Target, the protein component of ribonuclease P from Gammaproteobacteria: MSLAPNIQQTLNNVAFNSALSGRFTPQDRLLTEHEYSYVFADPIKSADSCYTVLARRSQRTGPRLGVIVSKKNVARATARNRLKRIVRESFRQHKINLPAFDVVVICKKNSARKINKKLFEQLQNHWKFLHNHAQ

Starting nanobody (VHH): QVQLQESGGGLVQAGGSLRLSCAASGSLSNVFLMGWYRQAPGKQRELVAAILSDGLIIYANSVKGRFTISRDNAANTVYLQMNSLKPEDTAVYYCNVWRYRGDDPIPDYWGQGTQVTVSS

Modelled complex:
């Protein structure tokens, strides 16, 4: 019997994903490393005090998400993880009504200073922007 | 203002290698991303490789494993090592810098481009 690395499984895992994904998701809704380059090549943009949202029409059927939180702007890992969770949760709540864009959300320094309610409100405005740009 | 100067392009046979350089002149601050785009005739521009300011590296799927992006912070220079070149890599390669304007990242500076031609 070999060592079954619980850590490997919780984590990491076979479900291993690109370094950008880092998480176990049941859906292929997160951008891979390569799909980030697609968005950066020719995005539309929506920005406010907390977020810059870049999007490009997806080559797949549903919307997909990548989240960037710079260590330079948000030094503590726990704060970066909180911000990523908020974006992912907001995306999950709205995904059924979102058009098929590949979306990169860049969290600005100011986002670390806001309570969850404010952050969800600002993200909702960005999802509305994408909805309006579907046509 | 910042000027970007690409070098290292040229003609090479398939399977060969080239190294592109992009040197920034002037003061370069508040960098979000430095990277390489390419555009072949009749094709859309694509991002080939990029380094974000915190060290995250992104590659297009078509070049991963063959191309390596690197940066020399002291020289304000970004490099693209291109190995195992294919005719499909033929394009004009552009250096690009995204900077924060205030706290919003924008694609602020572009080089003039350098031609890479890969013959079969």
């Amino acid at each position: 019997m070999s060592l079954a690395p619980n850590i490997q499984q919780t984590l990491n895992n076979v479900a291993f994903n690109s370094a950008l994904s880092g998480r176990f998701t049941p859906q292929d809704r997160l951008l891979t490393e390569h799909e980030y380059s697609y968005v950066f090549a020719d995005p539309i943009k929506s920005a406010d005090s907390c977020y810059t949202v870049l999007a490009r029409r997806s080559q797949r059927t549903g919307p997909r998400l990548g989240v960037i939180v710079s260590k330079k702007n948000v030094a503590r890992a726990t704060a970066r993880n909180r911000l990523k969770r908020i974006v992912r949760e907001s995306f999950r709540q709205h995904k059924i009504n979102l058009p098929a864009f590949d979306v990169v959300v860049i969290c600005k320094k100011n986002s670390a200073r806001k309570i969850n309610k404010k952050l969800f409100e600002q993200l909702q405005n960005h999802w509305k922007f994408l909805h309006n740009h579907a046509q | 203002q910042v000027q970007l100067q690409e070098s290292g392009g040229g003609l090479v046979q398939a399977g060969g290698s080239l190294r592109l350089s992009c040197a920034a002149s002037g003061s370069l601050s508040n960098v979000f991303l430095m990277g390489w785009y390419r555009q072949a005739p009749g094709k859309q521009r694509e991002l080939v490789a990029a380094i974000l300011s915190d060290g995250l590296i992104i590659y297009a799927n078509s070049v991963k494993g063959r191309f390596t992006i690197s940066r020399d912070n002291a020289a304000n220079t970004v490099y693209l090592q291109m190995n195992s070149l294919k005719p499909e890599d033929t394009a004009v390669y552009y250096c690009n810098v995204w900077r924060y304007r205030g706290d919003d990242p924008i694609p602020d500076y572009w080089g003039q481009g350098t031609q890479v031609t890969v013959s079969s």

The site combines a helical stretch of the target (E33, H34, Y36, S37, F40, A41) with neighbouring strands (K45, T52, L54, R56, I68, I106) and loops (S70 to N73, K108). The binder meets it with all three CDR loops and part of its framework. Residues are numbered sequentially along each chain, not by an antibody scheme.

All structures and binding outcomes here are computer predictions, not measurements. Each round swaps residues in the binder and compares the variant with the working design, the best one so far.

## Round 1: D104Y

Binder D104, in CDR3, forms salt bridges with target K45 and K108 and a hydrogen bond with T52. How is D104Y predicted to affect the bound state?

Result: It is strongly destabilised in the model, and no reliable pose emerges. Tyrosine is bulky and uncharged, so it probably fits poorly between two lysines. The swap is dropped.

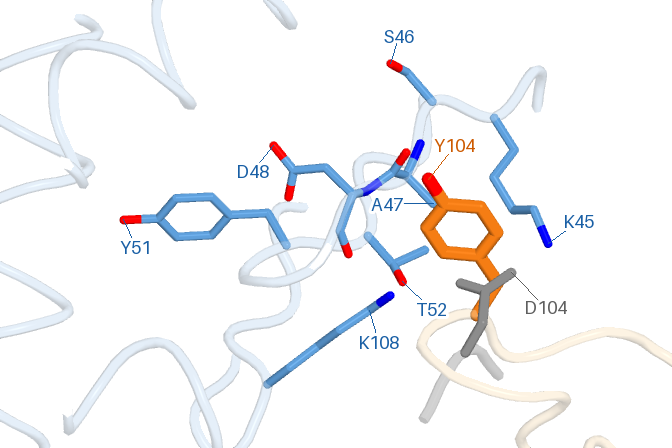
D104Y laid onto the earlier pose near target K45, T52 and K108, with the old side chain gray, the new one orange and target residues blue. Here and below, any dashes link polar atoms that lie close in one sampled model; the description keeps to bonds found in a majority of the models.

## Round 2: D103N

Next door, binder D103 rests against target K108 and forms a salt bridge with it. Is D103N expected to make the binder stickier?

Result: No, it is predicted to be about equally sticky. N103 still lies against K108, with a backbone hydrogen bond in place of the salt bridge, so this charge seems dispensable. D103 stays.

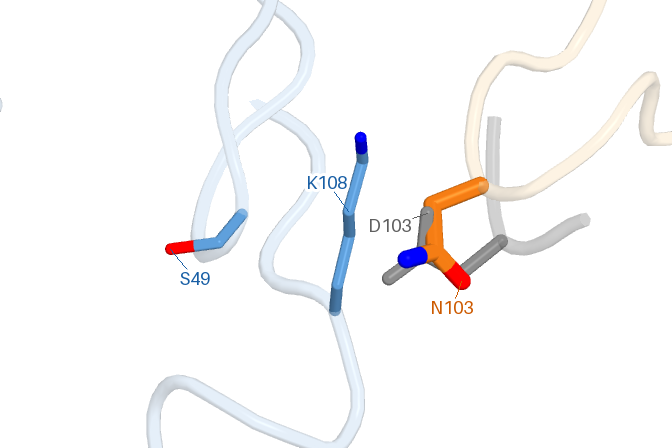
D103N beside target S49 and K108.

## Round 3: D104E

This swap lengthens the acid that links CDR3 to target K45, K108 and T52. Which is predicted to bind more strongly, D104E or the working design?

Result: Neither; they look equivalent. E104 keeps both salt bridges and the hydrogen bond, while binder F32 gains contact with target I68. The charge apparently matters more than the exact length. D104 stays.

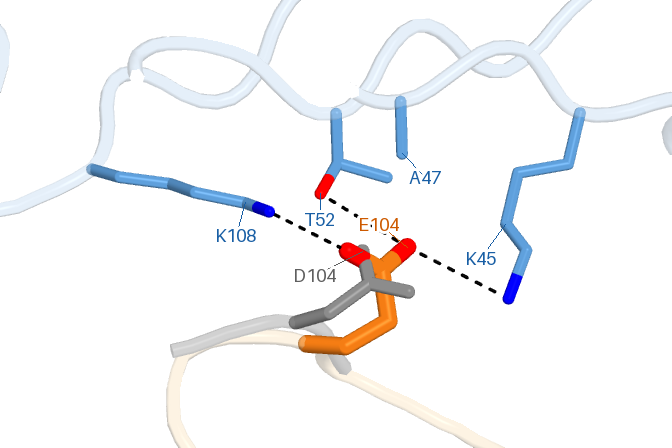
D104E among target K45, A47, T52 and K108.

## Round 4: F32L

Binder F32, in CDR1, nestles against target F40 and I106. Would you classify F32L as affinity-enhancing, affinity-reducing or neutral in the model?

Result: Affinity-reducing, by prediction, with no dependable pose. Leucine is hydrophobic too, but it may not cover this patch as well as a broad aromatic ring. F32 stays.

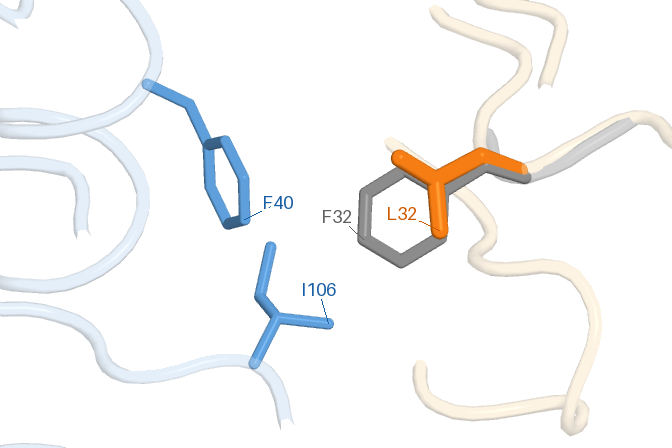
F32L laid onto the earlier pose beside target F40 and I106.

## Round 5: Y59F

Binder Y59, in CDR2, only grazes target E33, H34 and S37. Is removing its hydroxyl with Y59F predicted to help or hurt?

Result: Neither. F59 grazes the same residues, suggesting that the hydroxyl contributes little. Elsewhere, binder F32 reaches target I68, while binder Y37 and Q44 lose contact with target A41 and R56, respectively. Y59 stays.

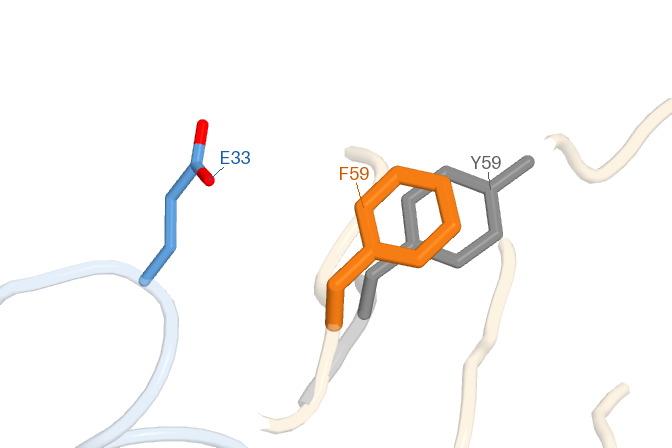
Y59F near target E33.

## Round 6: F32L/M34L/D104Y

Binder F32 touches target F40 and I106, and D104 engages K45, K108 and T52. Binder M34, in CDR1, has no lasting target contact. Does F32L/M34L/D104Y improve predicted binding?

Result: No, modelled binding is far worse, and the pose is uncertain. F32L and D104Y each scored poorly alone, which could account for the loss. The effect of M34L cannot be separated, and none is kept.

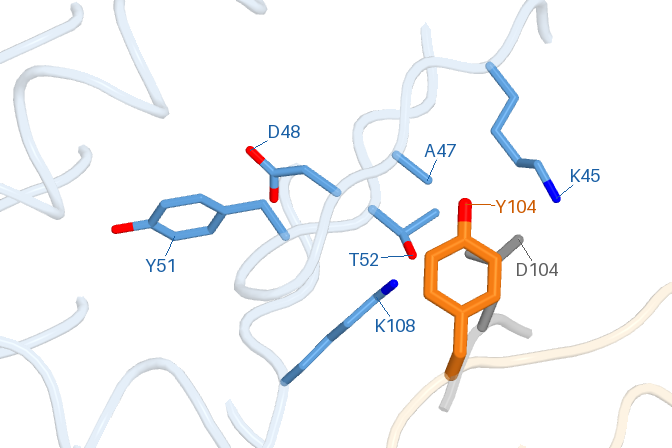
D104Y from the triple swap, laid onto the earlier pose near target K45, T52 and K108.

## Round 7: D104G

Here the side chain that pairs with target K45 and K108 and bonds to T52 is removed. How would you characterise the modelled impact of D104G on the bound state?

Result: It is predicted to be destabilised, with no trustworthy pose. Glycine adds no bulk, so the likely cause is the missing carboxylate, perhaps along with a floppier loop. D104 stays.

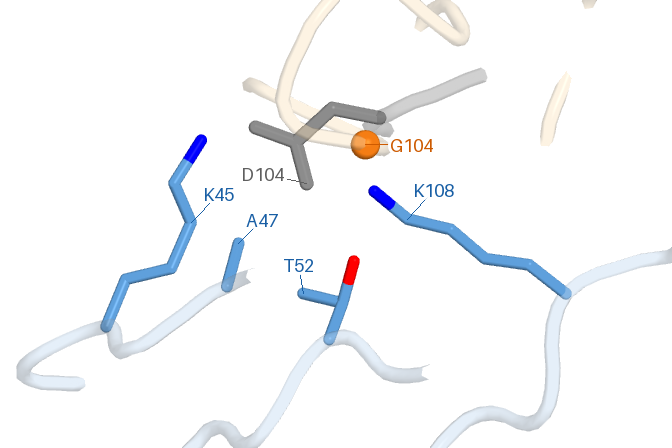
D104G near target K45, A47, T52 and K108.

## Round 8: D103R

Binder D103 pairs with target K108, and this swap reverses its charge. Should we expect D103R to make the binder stickier?

Result: No, it is predicted to be much less sticky, and the model finds no convincing pose. Neutral asparagine was tolerated, so repulsion from K108 or arginine's size is a likelier cause than the lost salt bridge. The swap is dropped.

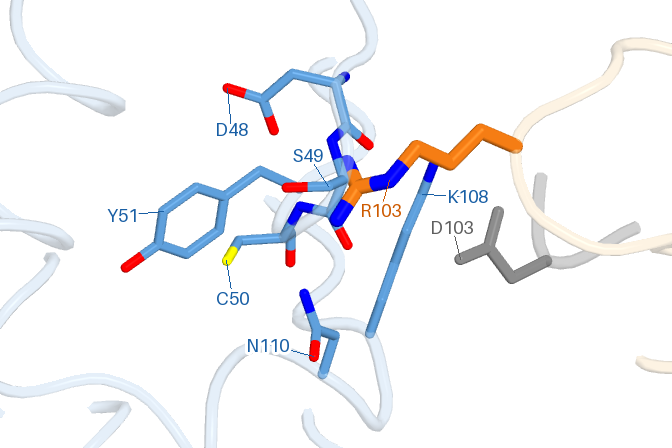
D103R laid onto the earlier pose near target D48, S49, Y51 and K108.

## Round 9: Y100H

Binder Y100, in CDR3, just brushes target N73. Rank Y100H against the working design: which has the stronger predicted binding?

Result: The working design is predicted to bind more strongly, and the variant has no reliable pose. So faint a contact does not explain the loss, though tyrosine may support the loop's shape. Y100 stays.

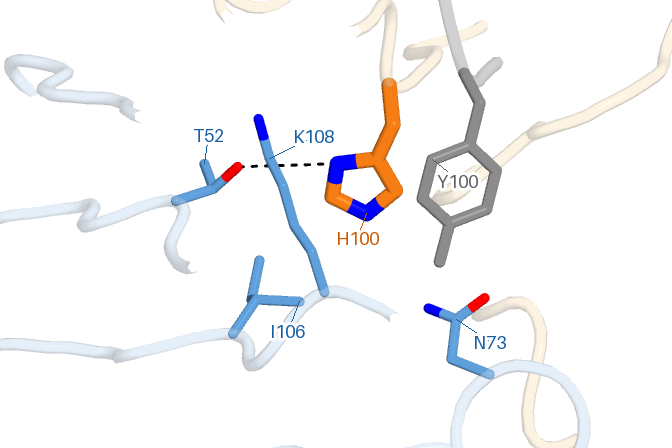
Y100H with target T52, N73, I106 and K108.

## Round 10: L33I

Binder L33, in CDR1, sits against target F40. Is its isomer, introduced by L33I, predicted to be affinity-enhancing, affinity-reducing or neutral?

Result: Strongly affinity-reducing in the model, with no settled pose. Isoleucine branches closer to the backbone, which may spoil the fit against F40 or distort CDR1. L33 stays.

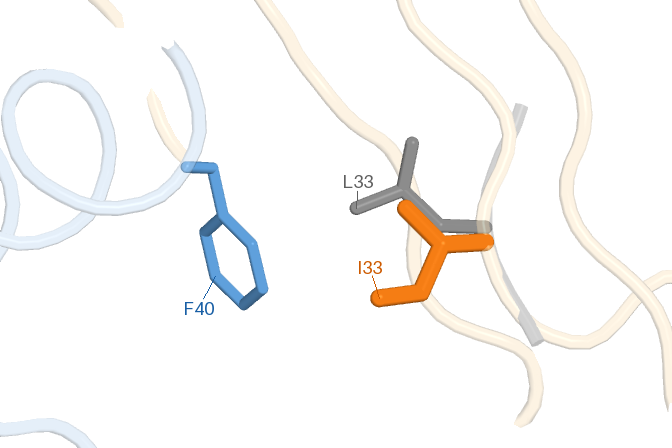
L33I laid onto the earlier pose beside target F40.

## Round 11: D54E

Binder D54, in CDR2, makes only glancing contact with target V69, S70 and K71. In the model, does D54E help or hurt?

Result: It helps predicted binding. E54 lies against S70 and K71. Binder F32 also reaches target I68, while binder I58 and the Y59 backbone engage target E33. The gain may owe as much to CDR2 settling differently as to the new side chain's contacts. D54E joins the working design.

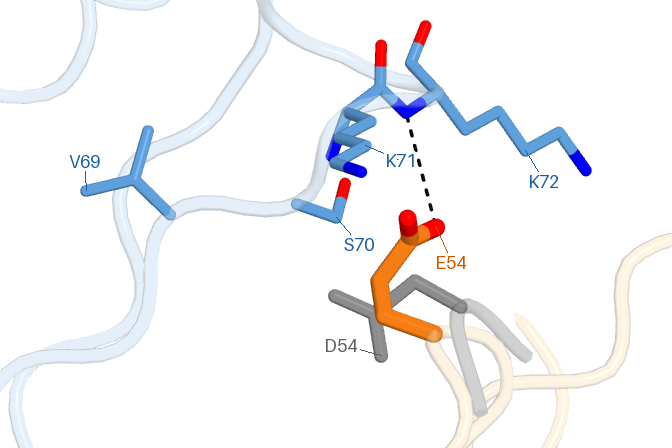
D54E beside target V69, S70, K71 and K72.

## Round 12: R99K

Binder R99, in CDR3, has no persistent contact with the target. Does R99K make the binder bind better, as computed?

Result: Yes, predicted binding goes up. K99 makes no lasting contact either, although binder L52 now meets target F40. Any effect is presumably indirect, and the contacts do not reveal how it arises. R99K is carried forward.

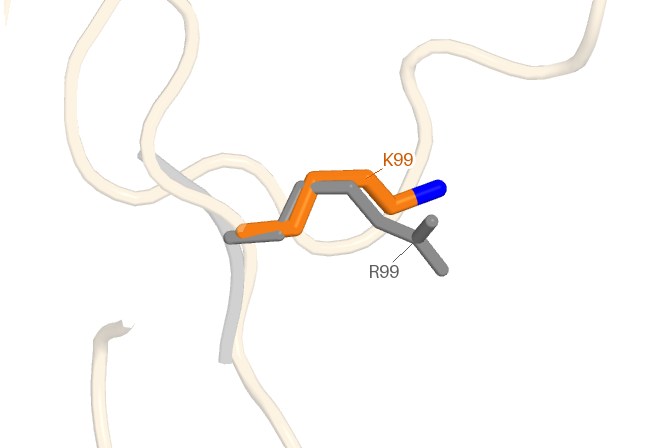
R99K, with no target residue close enough to draw.

## Round 13: S53E/E54G/I57K

In the working design's CDR2, S53 has no regular target contact, E54 only skims target S70, and I57 grazes target E33. What is S53E/E54G/I57K predicted to do to the bound state?

Result: The modelled bound state is stabilised. E53 lightly touches target S70, K72 and N73, G54 makes no lasting contact, and K57 grazes E33. Binder N61 gains a backbone hydrogen bond with target H34 and binder W98 reaches target P43, while binder Y37 lets go of target F40 and A41.

An acid near K72 and a base near E33 may offer loose charge complementarity, but no single swap can be credited. All three are kept.

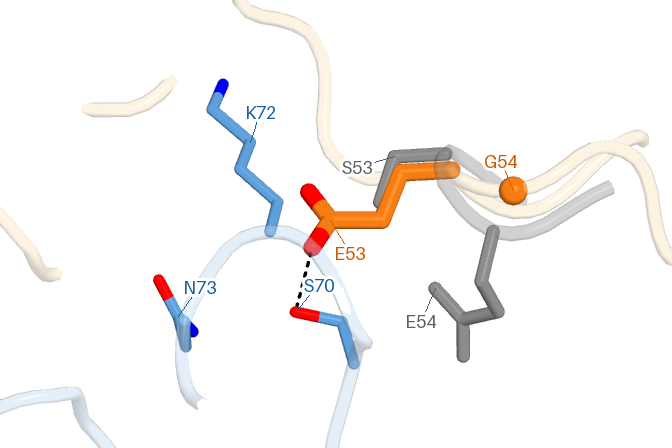
S53E and E54G near target S70, K72 and N73, with the old binder laid onto the new pose.

## Round 14: E53S/D104R/P107E

Binder E53 skims target S70, K72 and N73, and D104 engages K45, K108 and T52. Binder P107, in CDR3, makes no sustained contact. Is E53S/D104R/P107E predicted to be stickier?

Result: No, far less sticky in the model, and the pose moves. R104 only grazes target A47, while S53 and E107 hold no contact. Among other changes, binder N30, F32 and Q44 lose target K72, F40 and R56, respectively. Charge reversal at 104 is a plausible cause, but this round cannot isolate it. None is kept.

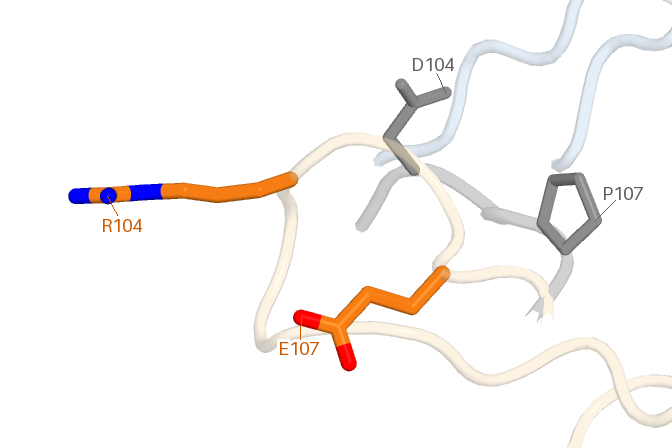
D104R and P107E, with the old binder laid onto the new pose and no target residue close enough to draw.

## Round 15: D104R

Now only binder D104, the partner of target K45, K108 and T52, is changed. Which is predicted to bind more strongly, D104R or the working design?

Result: The working design, by a wide predicted margin. R104 merely brushes target K45, A47 and F129, and both salt bridges and the T52 hydrogen bond vanish. Binder N30, Q44 and L47 lose hydrogen bonds too, and new contacts from binder F32 and Y37 do not compensate. This swap alone suffices for a large loss, probably because it puts a positive charge where two lysines favor a negative one. D104 stays.

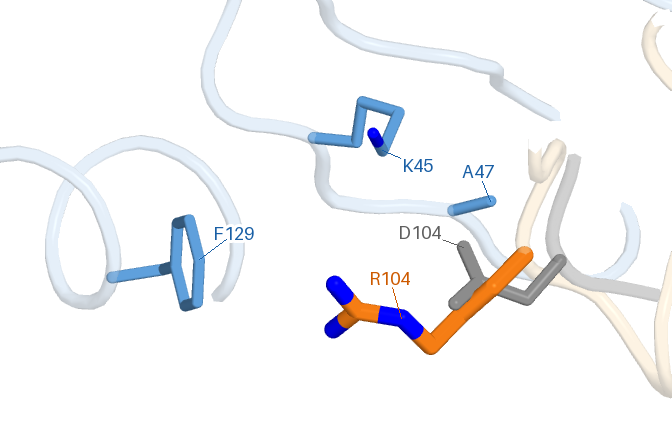
D104R near target K45, A47 and F129, with the old binder laid onto the new pose.

## The final design

The overall best, from round 13, differs from the start by S53E/D54G/I57K/R99K. Its predicted binding is far better than the starting design's, and its interface is modelled with confidence.

Final sequence: QVQLQESGGGLVQAGGSLRLSCAASGSLSNVFLMGWYRQAPGKQRELVAAILEGGLKIYANSVKGRFTISRDNAANTVYLQMNSLKPEDTAVYYCNVWKYRGDDPIPDYWGQGTQVTVSS

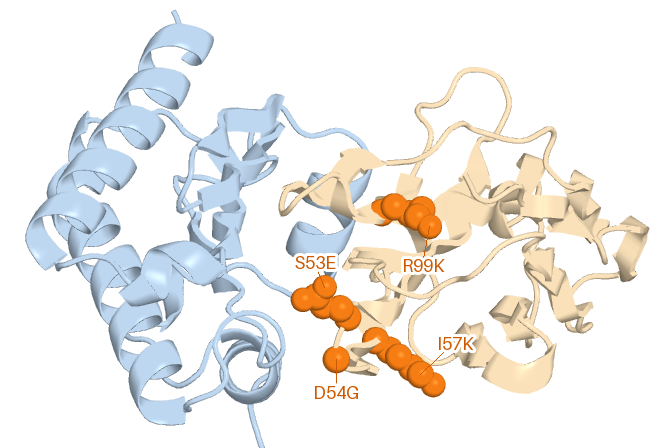
The whole final complex, with the target pale blue, the binder pale orange and side chains that differ from the start as orange spheres.

## What this target wants

The predictions favor hydrophobic cover around target F40, supplied by binder F32, L33, L47, L52, I58 and W98. Only 32 and 33 were varied, and shape seems to matter at both: phenylalanine beats leucine at 32, and leucine beats isoleucine at 33.

They also favor an acid, D or E, at binder 104, facing target K45, K108 and T52. Binder 103 accepts D or N. Around the edges, binder K64 pairs with target E33, and binder N30 and Q44 hydrogen-bond to target K72 and R56, though these positions went untested.

The predicted gains come from residues with little or no direct contact: K99, and the CDR2 set of E53, G54 and K57 taken together. What the predictions advise against is arginine at 103 or 104, tyrosine or glycine at 104, histidine in place of Y100, and assuming that a similar hydrophobic residue will do beside target F40.